The binder covered a largely helical surface of a DUF4806 domain-containing protein from Cardiocondyla obscurior, where leucine, isoleucine and alanine side chains lay among polar and charged ones. Every structure and binding effect described here was inferred by computation, and none was observed in an experiment.

The target sequence was: MTKDHAQYENLYSHGNNAHIMMRNIFKTAITDKLATNFSWTGKKNKKPFKDLEISKLMIQAVRILYDDITESDFADYASKWLAQASVRVQRRN

The binder, a nanobody, began as: EVQLVESGGGLVQAGGSLRLSCVASGITSLSFFMAWYRQPPGNERDWVATILDSSTGYADSVKGRFTVSRDNAKNTLYLQMNSLEPEDTATYYCWDLRYNIWGQGTLVTVSS

Predicted structure:
């Protein structure tokens, strides 16, 4: 692990797991309003998040710190995050 | 005390080019994951480009026209914007994953 990656491990490793990191990346990388337009696979009236270049970079970033996280693990998390986007938009009221 | 400061924005004619800079202070090295976002007037902040170590990714609307890069010796992230279009008009922000911080932004206005 490089010095840069070791510093990131310190920031994301306290009380951490891959799910905390994935939550932080999703919260910042895409607004909840925009997230409502996506699902992971792009079913019915939604765009496929899995096809976006940012999603591929997010997977790579998580795997740098947590190399046992698979793309399927990420997809499961992302699907739930995207599916709840409209609920999160309503809560911000 | 980590801060990001964007610069290089301005008024440019369609078809022109600009290079934005994002200088990080209060740190010894840039984050392995940094990104550019933009907020067009009256709209949500939208992803533009990301650099992850040596890998890069771009929004479809800017592919082939924009290039993200960094100079680790200067703690600076760059966005080279070519073939600018009026729809590229926005405030551009840089973001750092490690500290979860944004810069204050730099305004780019592209006139037709």
């Amino acid at each position: 692990m490089t010095k840069d990656h070791a510093q990131y491990e310190n920031l994301y490793s306290h009380g951490n797991n891959a799910h905390i990191m994935m939550r932080n990346i999703f919260k910042t990388a895409i607004t909840d309003k925009l997230a409502t337009n996506f699902s992971w696979t792009g079913k019915k009236n939604k765009k496929p998040f899995k096809d976006l270049e940012i999603s591929k970079l997010m997977i790579q970033a998580v795997r740098i710190l947590y190399d046992d996280i698979t793309e399927s693990d990420f997809a499961d998390y992302a699907s739930k995050w995207l599916a709840q986007a409209s609920v999160r938009v309503q809560r911000r009221n | 005390e980590v801060q990001l400061v964007e610069s290089g924005g301005g008024l440019v004619q369609a078809g022109g080019s600009l290079r934005l800079s994002c200088v990080a202070s209060g740190i010894t090295s840039l984050s392995f994951f940094m990104a550019w976002y933009r907020q067009p007037p009256g709209n949500e902040r939208d992803w533009v480009a990301t650099i992850l170590d040596s890998s890069t990714g771009y929004a479809d609307s800017v592919k082939g026209r924009f290039t993200v890069s960094r100079d680790n010796a200067k703690n600076t992230l760059y966005l080279q914007m070519n073939s600018l279009e009026p729809e590229d008009t926005a405030t551009y922000y840089c973001w750092d994953l490690r500290y979860n911080i944004w810069g204050q932004g730099t305004l780019v206005t592209v006139s037709s």

Residues were numbered consecutively along each chain, without an antibody scheme. The binder's CDR1 and CDR2 loops met the target helix running from Glu53 to Leu65, while CDR3 reached target Tyr12, Ile25 and Thr28. The framework also took part: its Tyr37 hydrogen-bonded to the backbone of target Ala29, Trp47 lay against target Glu53 and Ile54, and Lys63 formed a salt bridge with that glutamate.

Each candidate carried substitutions in the template, meaning the best binder so far, and replaced it only if predicted to do better.

The first candidate had phenylalanine in place of Leu30, tyrosine in place of Ser31 and tyrosine in place of Leu52. Only Leu52 had made steady contact, with target Leu57, Gln60, Ala61 and Ile64. The combination tended to worsen predicted binding greatly, and no reliable pose emerged. A ring at 52 may have crowded the helix, though that substitution was not isolated.

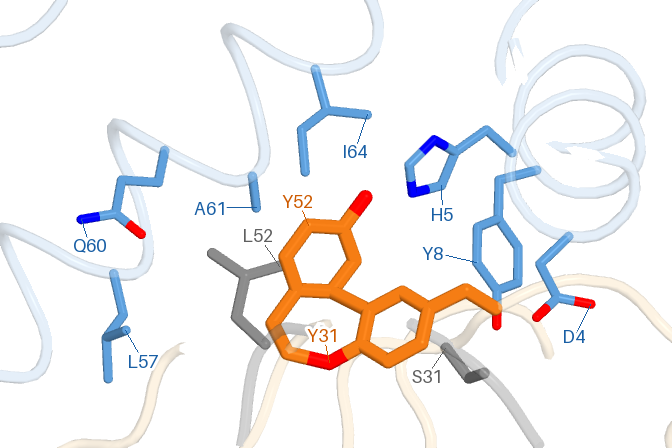
Tyrosines in place of Leu52 and Ser31 are overlaid on the template's pose near target Tyr8, Leu57 and Ile64, with old side chains gray, new ones orange and target residues blue. Here and below, any dashes link polar atoms that lie close in one sampled model; a bond that most other predictions lack is treated as absent in the text.

The next candidate put serine in place of binder Thr28, alanine in place of Phe32 and phenylalanine in place of Thr50. The first had no steady partner, Phe32 had rested on target Ala61 and Ile64, and Thr50 on target Leu57. With these made, binding was expected to be far poorer. The binder could not be placed confidently, perhaps because one contact was hollowed out and another overfilled.

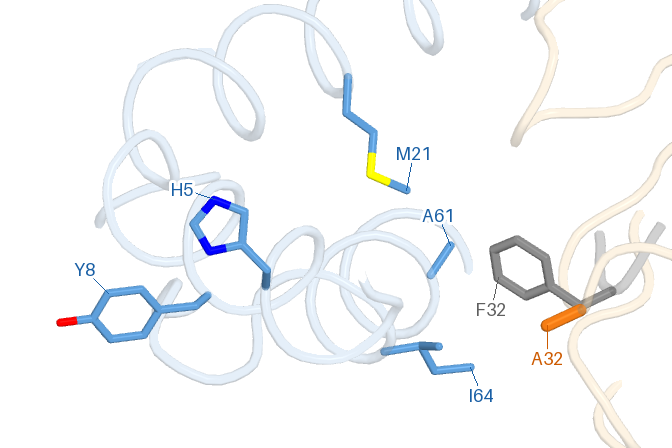
Alanine in place of Phe32 is shown with target Met21, Ala61 and Ile64.

Methionine in place of Phe32, alone, exchanged the CDR1 ring on target Ala61 and Ile64 for a flexible chain. This variant was predicted to be far less able to bind and had no dependable pose. Hydrophobicity apparently did not suffice without the ring's flat, rigid shape.

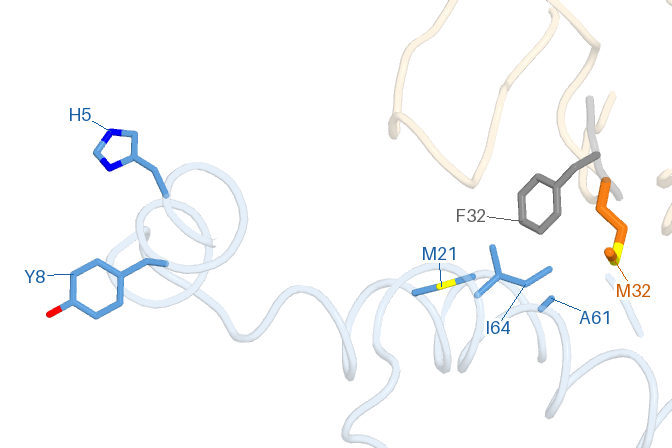
Methionine in place of Phe32 appears beside target Met21, Ala61 and Ile64.

Methionine in place of Phe32 recurred with threonine in place of Ser31 and lysine in place of Arg98. Phe32 had lain on the target helix, Ser31 had no steady contact, and Arg98 had grazed target Leu11 and Tyr12. When evaluated, the set hurt computed binding badly and left the pose uncertain. The methionine could have accounted for this, given its effect alone.

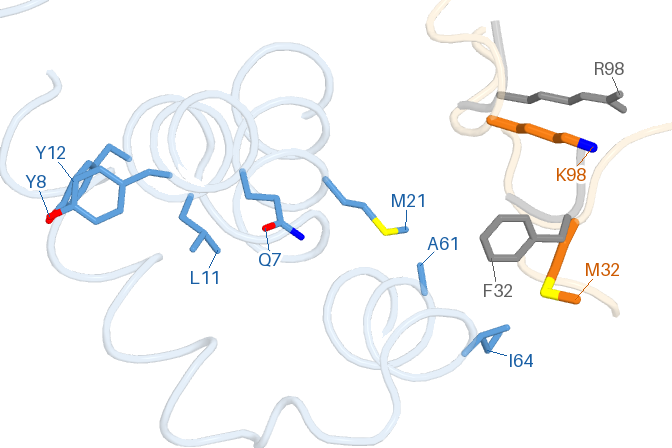
Methionine in place of Phe32 and lysine in place of Arg98 are drawn with target Leu11, Tyr12, Ala61 and Ile64.

Consider isoleucine in place of binder Thr28, glutamine in place of Trp95 and lysine in place of Arg98. The threonine had lacked a partner and Arg98 had only brushed the target, but Trp95 in CDR3 had pressed on the target's own Thr28. Predicted binding worsened sharply, with no credible pose. Loss of the broad indole surface was one plausible cause.

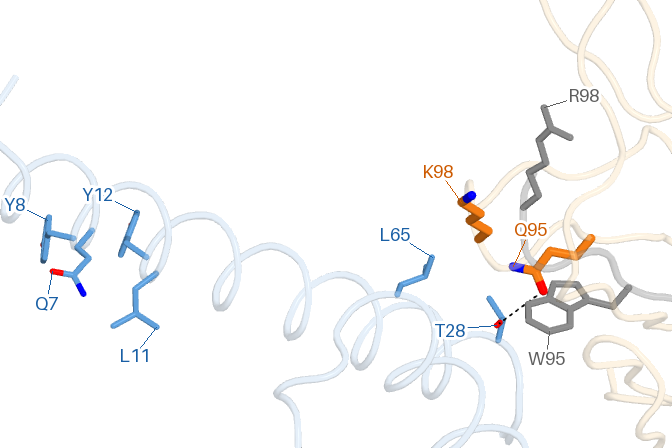
Glutamine in place of Trp95 and lysine in place of Arg98 appear with target Leu11, Tyr12 and Thr28.

Glycine in place of Ser55 removed a CDR2 side chain that had skimmed target Leu57 and Gln60. With this change, modelled binding was poorer and the pose unresolved. Such light contacts hardly explained the loss, although glycine may have loosened the loop.

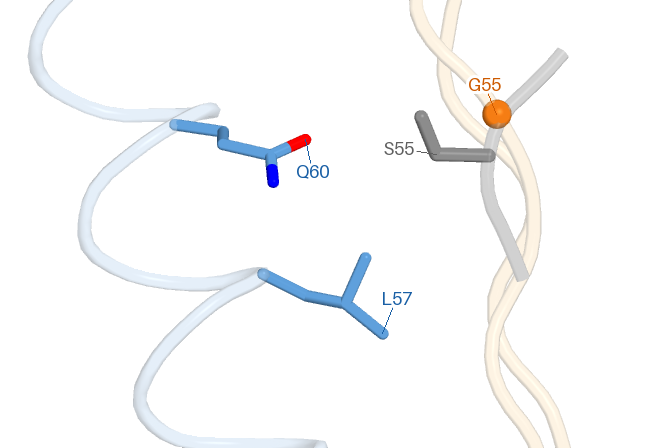
Glycine in place of Ser55 is shown near target Leu57 and Gln60.

A CDR1 candidate carried leucine in place of Ser29, proline in place of Leu30 and proline in place of Phe32. Only Phe32 had steadily touched the target, at Ala61 and Ile64. The variant was predicted to be less able to bind, and its placement was unclear. The prolines may have reshaped the loop, besides removing the ring.

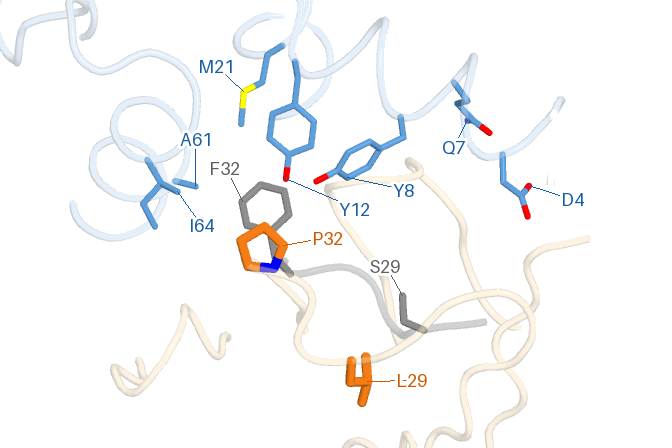
Proline in place of Phe32 and leucine in place of Ser29 appear with target Tyr8, Ala61 and Ile64.

Proline in place of Phe32 was then evaluated alone, again taking the ring off target Ala61 and Ile64. It hurt predicted binding severely and yielded no trustworthy pose. Proline probably could not fill the ring's space, but the contacts did not explain why the preceding combination suffered less.

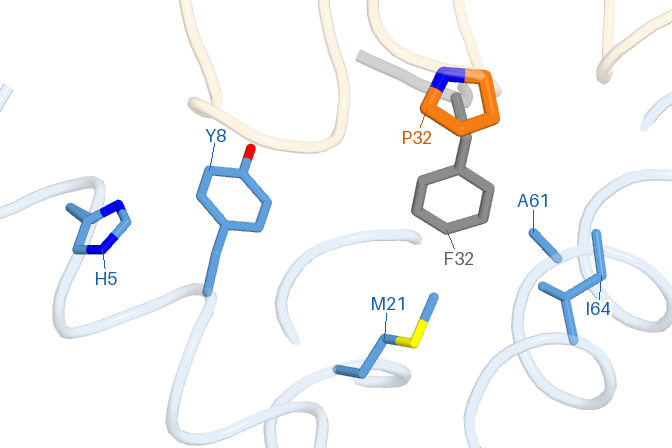
Proline in place of Phe32 is drawn with target Met21, Ala61 and Ile64.

Next came aspartate in place of Ser29, phenylalanine in place of Leu52 and asparagine in place of Thr56. Ser29 had no steady partner, Leu52 had spanned target Leu57 to Ile64, and Thr56 had grazed target Glu53 and Leu57. Together they tended to worsen computed binding greatly, leaving no settled pose. Suspicion again fell on a ring at 52, without proof.

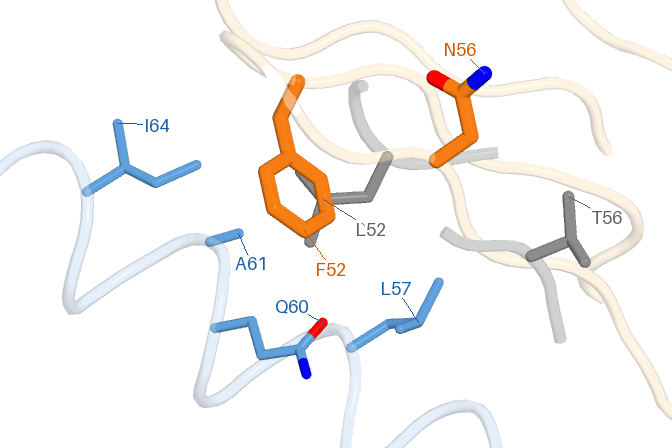
Phenylalanine in place of Leu52 and asparagine in place of Thr56 appear with target Leu57, Gln60, Ala61 and Ile64.

Phenylalanine in place of Leu52 was also combined with methionine in place of Leu30 and phenylalanine in place of Asn100. Leu52 had sat on the target helix, Leu30 had no steady contact, and Asn100 had hydrogen-bonded to target Thr28. With these made, binding was expected to be much poorer, and no convincing complex formed. Phenylalanine's side chain cannot supply that hydrogen bond, so position 100 was as plausible a cause as 52.

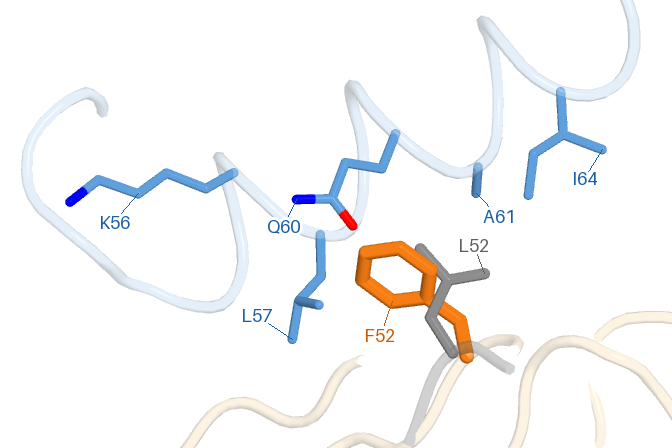
Phenylalanine in place of Leu52 is overlaid on the template's pose beside target Leu57, Gln60 and Ile64.

Methionine in place of Phe33 altered the CDR1 residue lying against target Leu57 and Ala61. This variant was predicted to be better able to bind, and it became the template. The methionine touched those residues only lightly, while binder Tyr37 gained a hydrogen bond to the backbone of target Thr28. A slimmer, more pliable side chain may have let the neighboring framework settle closer.

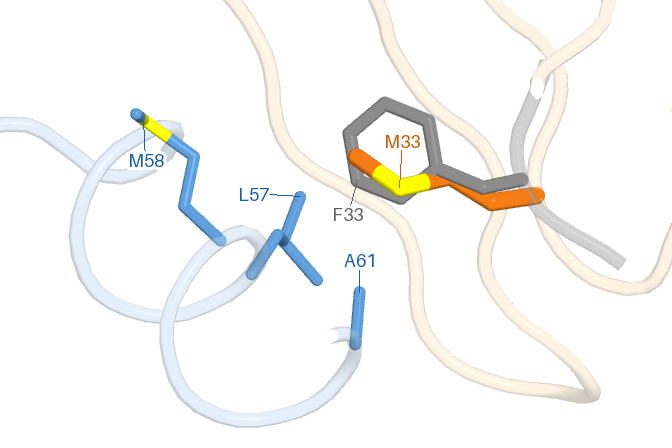
Methionine in place of Phe33 is shown with target Leu57, Met58 and Ala61.

Binding was next evaluated for aspartate in place of Ser31, valine in place of Thr50 and tyrosine in place of Arg98. In this template, Ser31 had no steady partner, Thr50 met target Leu57, and Arg98 leaned on target Gln7 and Leu11. The set helped predicted binding, and all three joined Met33 in the template.

Asp31 made no steady contact, Val50 reached target Ile54 as well as Leu57, and Tyr98 lay against target Tyr12 with a backbone hydrogen bond to it. Binder Phe32 added target Met21, and Met33 settled onto target Ile54 and Leu57, although Tyr37 lost its recently gained bond. Valine resembles threonine with a methyl for the hydroxyl, which probably suited this nonpolar patch, but no substitution could be credited separately.

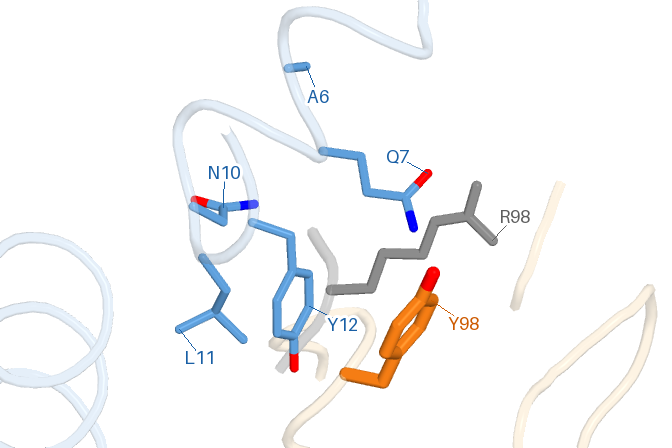
Tyrosine in place of Arg98 appears with target Gln7, Leu11 and Tyr12.

Consider tryptophan in place of Leu97, a CDR3 residue that had touched target Ile25 and made a backbone hydrogen bond to target Tyr12. Predicted binding worsened greatly. The indole reached target Met21, Ile25 and Ala61, and binder Met33 gained target Ile25, but the hydrogen bond vanished. Binder Phe32 also lost target Met21 and Ala61, and Met33 lost target Ile54. The larger residue seemed to win its contacts by displacing its neighbors.

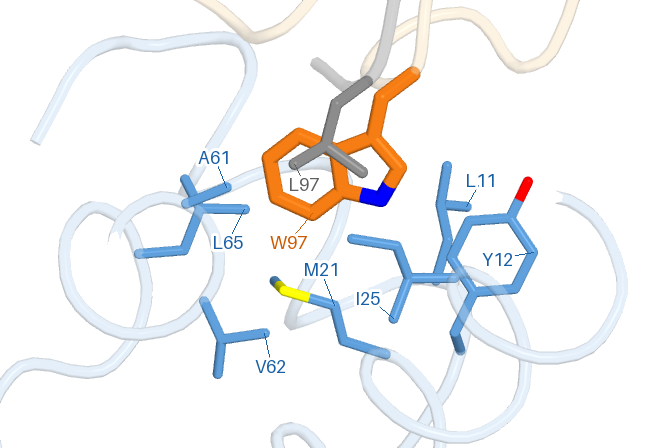
Tryptophan in place of Leu97 is drawn with target Tyr12, Met21, Ile25 and Ala61.

Glutamine in place of Ser55 lengthened the side chain that had brushed target Leu57 and Gln60. With this change, binding was expected to be poorer, despite a new hydrogen bond to target Gln60. That bond may not have repaid the cost of ordering a flexible side chain and stripping away its water.

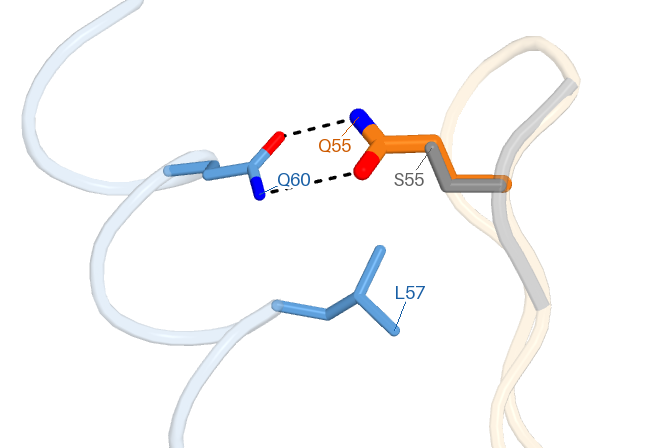
Glutamine in place of Ser55 appears beside target Leu57 and Gln60.

Another candidate had phenylalanine in place of Ile51, glycine in place of Leu52 and phenylalanine in place of Tyr98. Ile51 had grazed target Leu57, Leu52 had covered the helix from there to Ile64, and Tyr98 had engaged target Tyr12. The variant was predicted to be far less able to bind and could not be positioned reliably. Deleting the leucine side chain seemed a likelier cause than losing the tyrosine hydroxyl, though bulk at 51 could also have mattered.

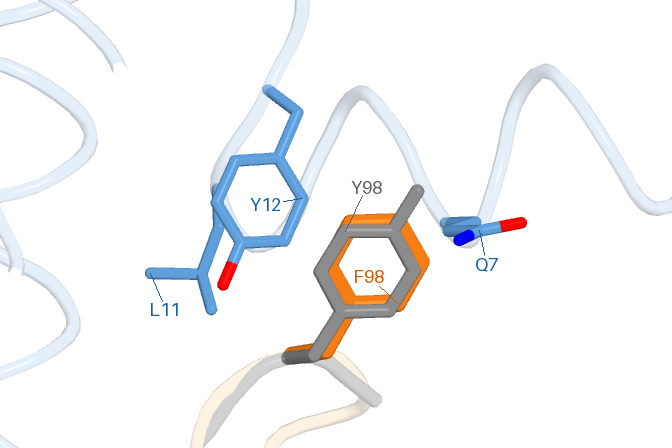
Phenylalanine in place of Tyr98 is overlaid on the template's pose near target Gln7, Leu11 and Tyr12.

Isoleucine in place of Val50 added one carbon to the side chain resting on target Ile54 and Leu57. On evaluation, it hurt computed binding severely, and no firm pose remained. Since the smaller threonine and valine had both been accommodated, the space was probably tight.

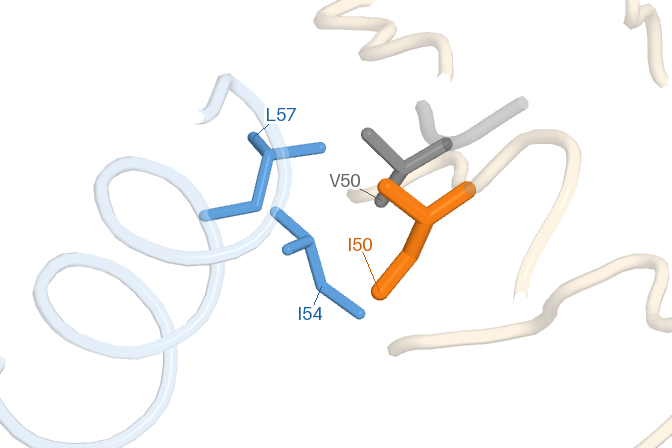
Isoleucine in place of Val50 is shown with target Ile54 and Leu57.

Consider leucine in place of Phe32, proline in place of Gly57 and tyrosine in place of Asn100. Phe32 had nestled among target Met21, Ala61, Ile64 and Leu65, Gly57 had skimmed target Glu53 and Leu57, and Asn100 had hydrogen-bonded to target Thr28. Modelled binding worsened sharply, with no clear pose. The missing ring, a constrained backbone or the lost amide could each have contributed.

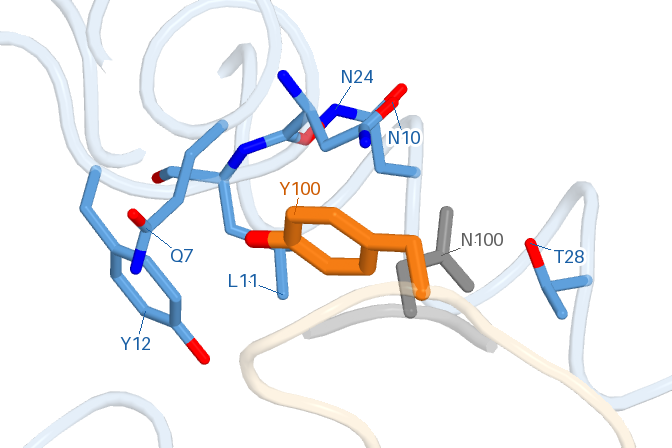
Tyrosine in place of Asn100 is overlaid on the template's pose near target Tyr12, Asn24 and Thr28.

Arginine in place of Trp95 put a charge where the indole had covered target Thr28 and Ala29. With this made, binding was expected to be far poorer, and the binder found no assured position. As with glutamine earlier, a flexible polar chain probably could not stand in for a broad aromatic face.

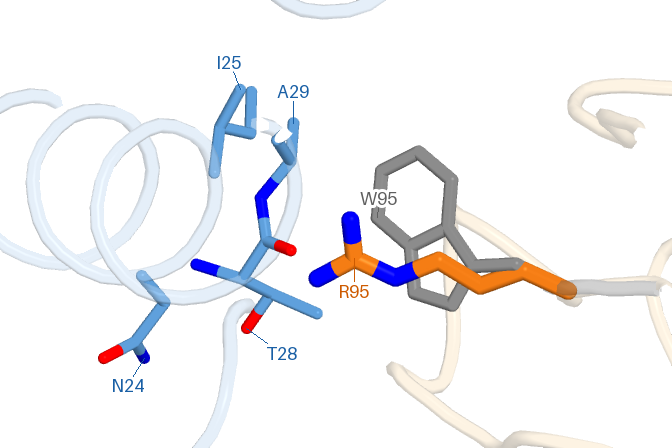
Arginine in place of Trp95 is overlaid on the template's pose beside target Ile25, Thr28 and Ala29.

A further candidate combined tyrosine in place of Ser55, arginine in place of Tyr98 and arginine in place of Tyr99. Ser55 had brushed target Leu57 and Gln60, Tyr98 had held target Tyr12, and Tyr99 had no steady contact. The variant was predicted to be much less able to bind and lacked a reliable pose. Lost aromatic contact, adjacent positive charges and bulk at 55 were all possible causes.

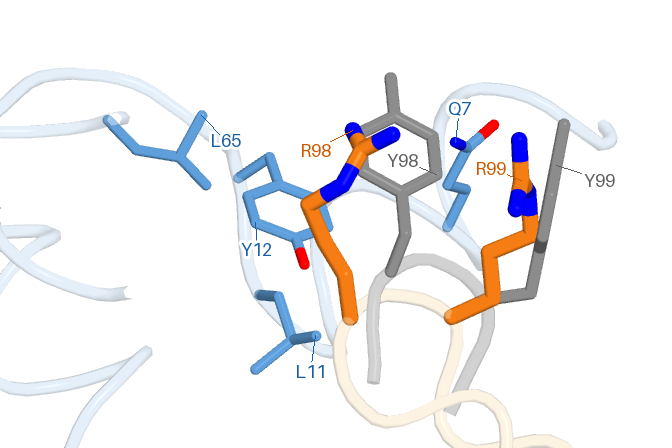
Arginines in place of Tyr98 and Tyr99 are overlaid on the template's pose near target Gln7, Leu11 and Tyr12.

The best design overall therefore carried aspartate in place of Ser31, methionine in place of Phe33, valine in place of Thr50 and tyrosine in place of Arg98. It was predicted to bind far better than the starting nanobody, with moderate confidence in the modelled interface.

Its sequence was: EVQLVESGGGLVQAGGSLRLSCVASGITSLDFMMAWYRQPPGNERDWVAVILDSSTGYADSVKGRFTVSRDNAKNTLYLQMNSLEPEDTATYYCWDLYYNIWGQGTLVTVSS

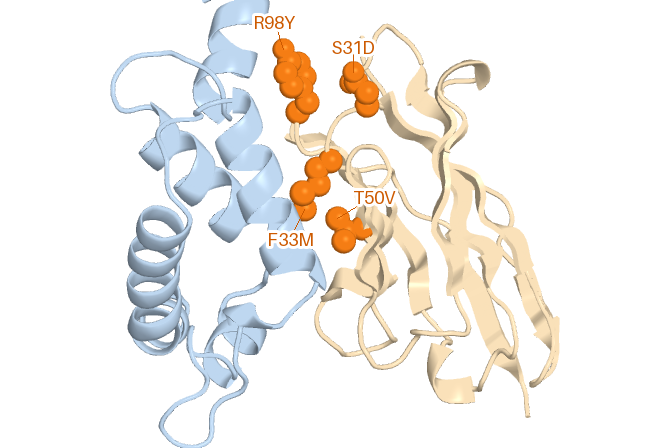
The whole final complex shows the target in pale blue and the binder in pale orange, with side chains that differ from the start as orange spheres.

Against this target, the predictions favored closely fitted nonpolar side chains along the helix bearing Ile54, Leu57, Ala61 and Ile64. On the binder, that meant phenylalanine at 32, flexible methionine at 33, compact valine at 50 and leucine at 52. In CDR3, they favored aromatic Trp95 and hydrogen-bonding Asn100 against target Thr28, with Leu97 and Tyr98 making backbone hydrogen bonds to target Tyr12. Val50 and Tyr98 were gained only as part of a group with Asp31. The binder's framework residues Tyr37, Glu44, Asp46, Trp47, Lys63 and Trp102, along with Tyr58 in CDR2, also carried the interface but were never varied.

The predictions disfavored removing the ring at binder position 32, enlarging 50 or 97, making 95 polar or charged, and exchanging Ser55 for glycine or glutamine. Substitutions at 52 and 100 also fared poorly, though only ever tested in combinations. Overall, they favored side chains sized to the available space over extra bulk or an added hydrogen bond at the rim.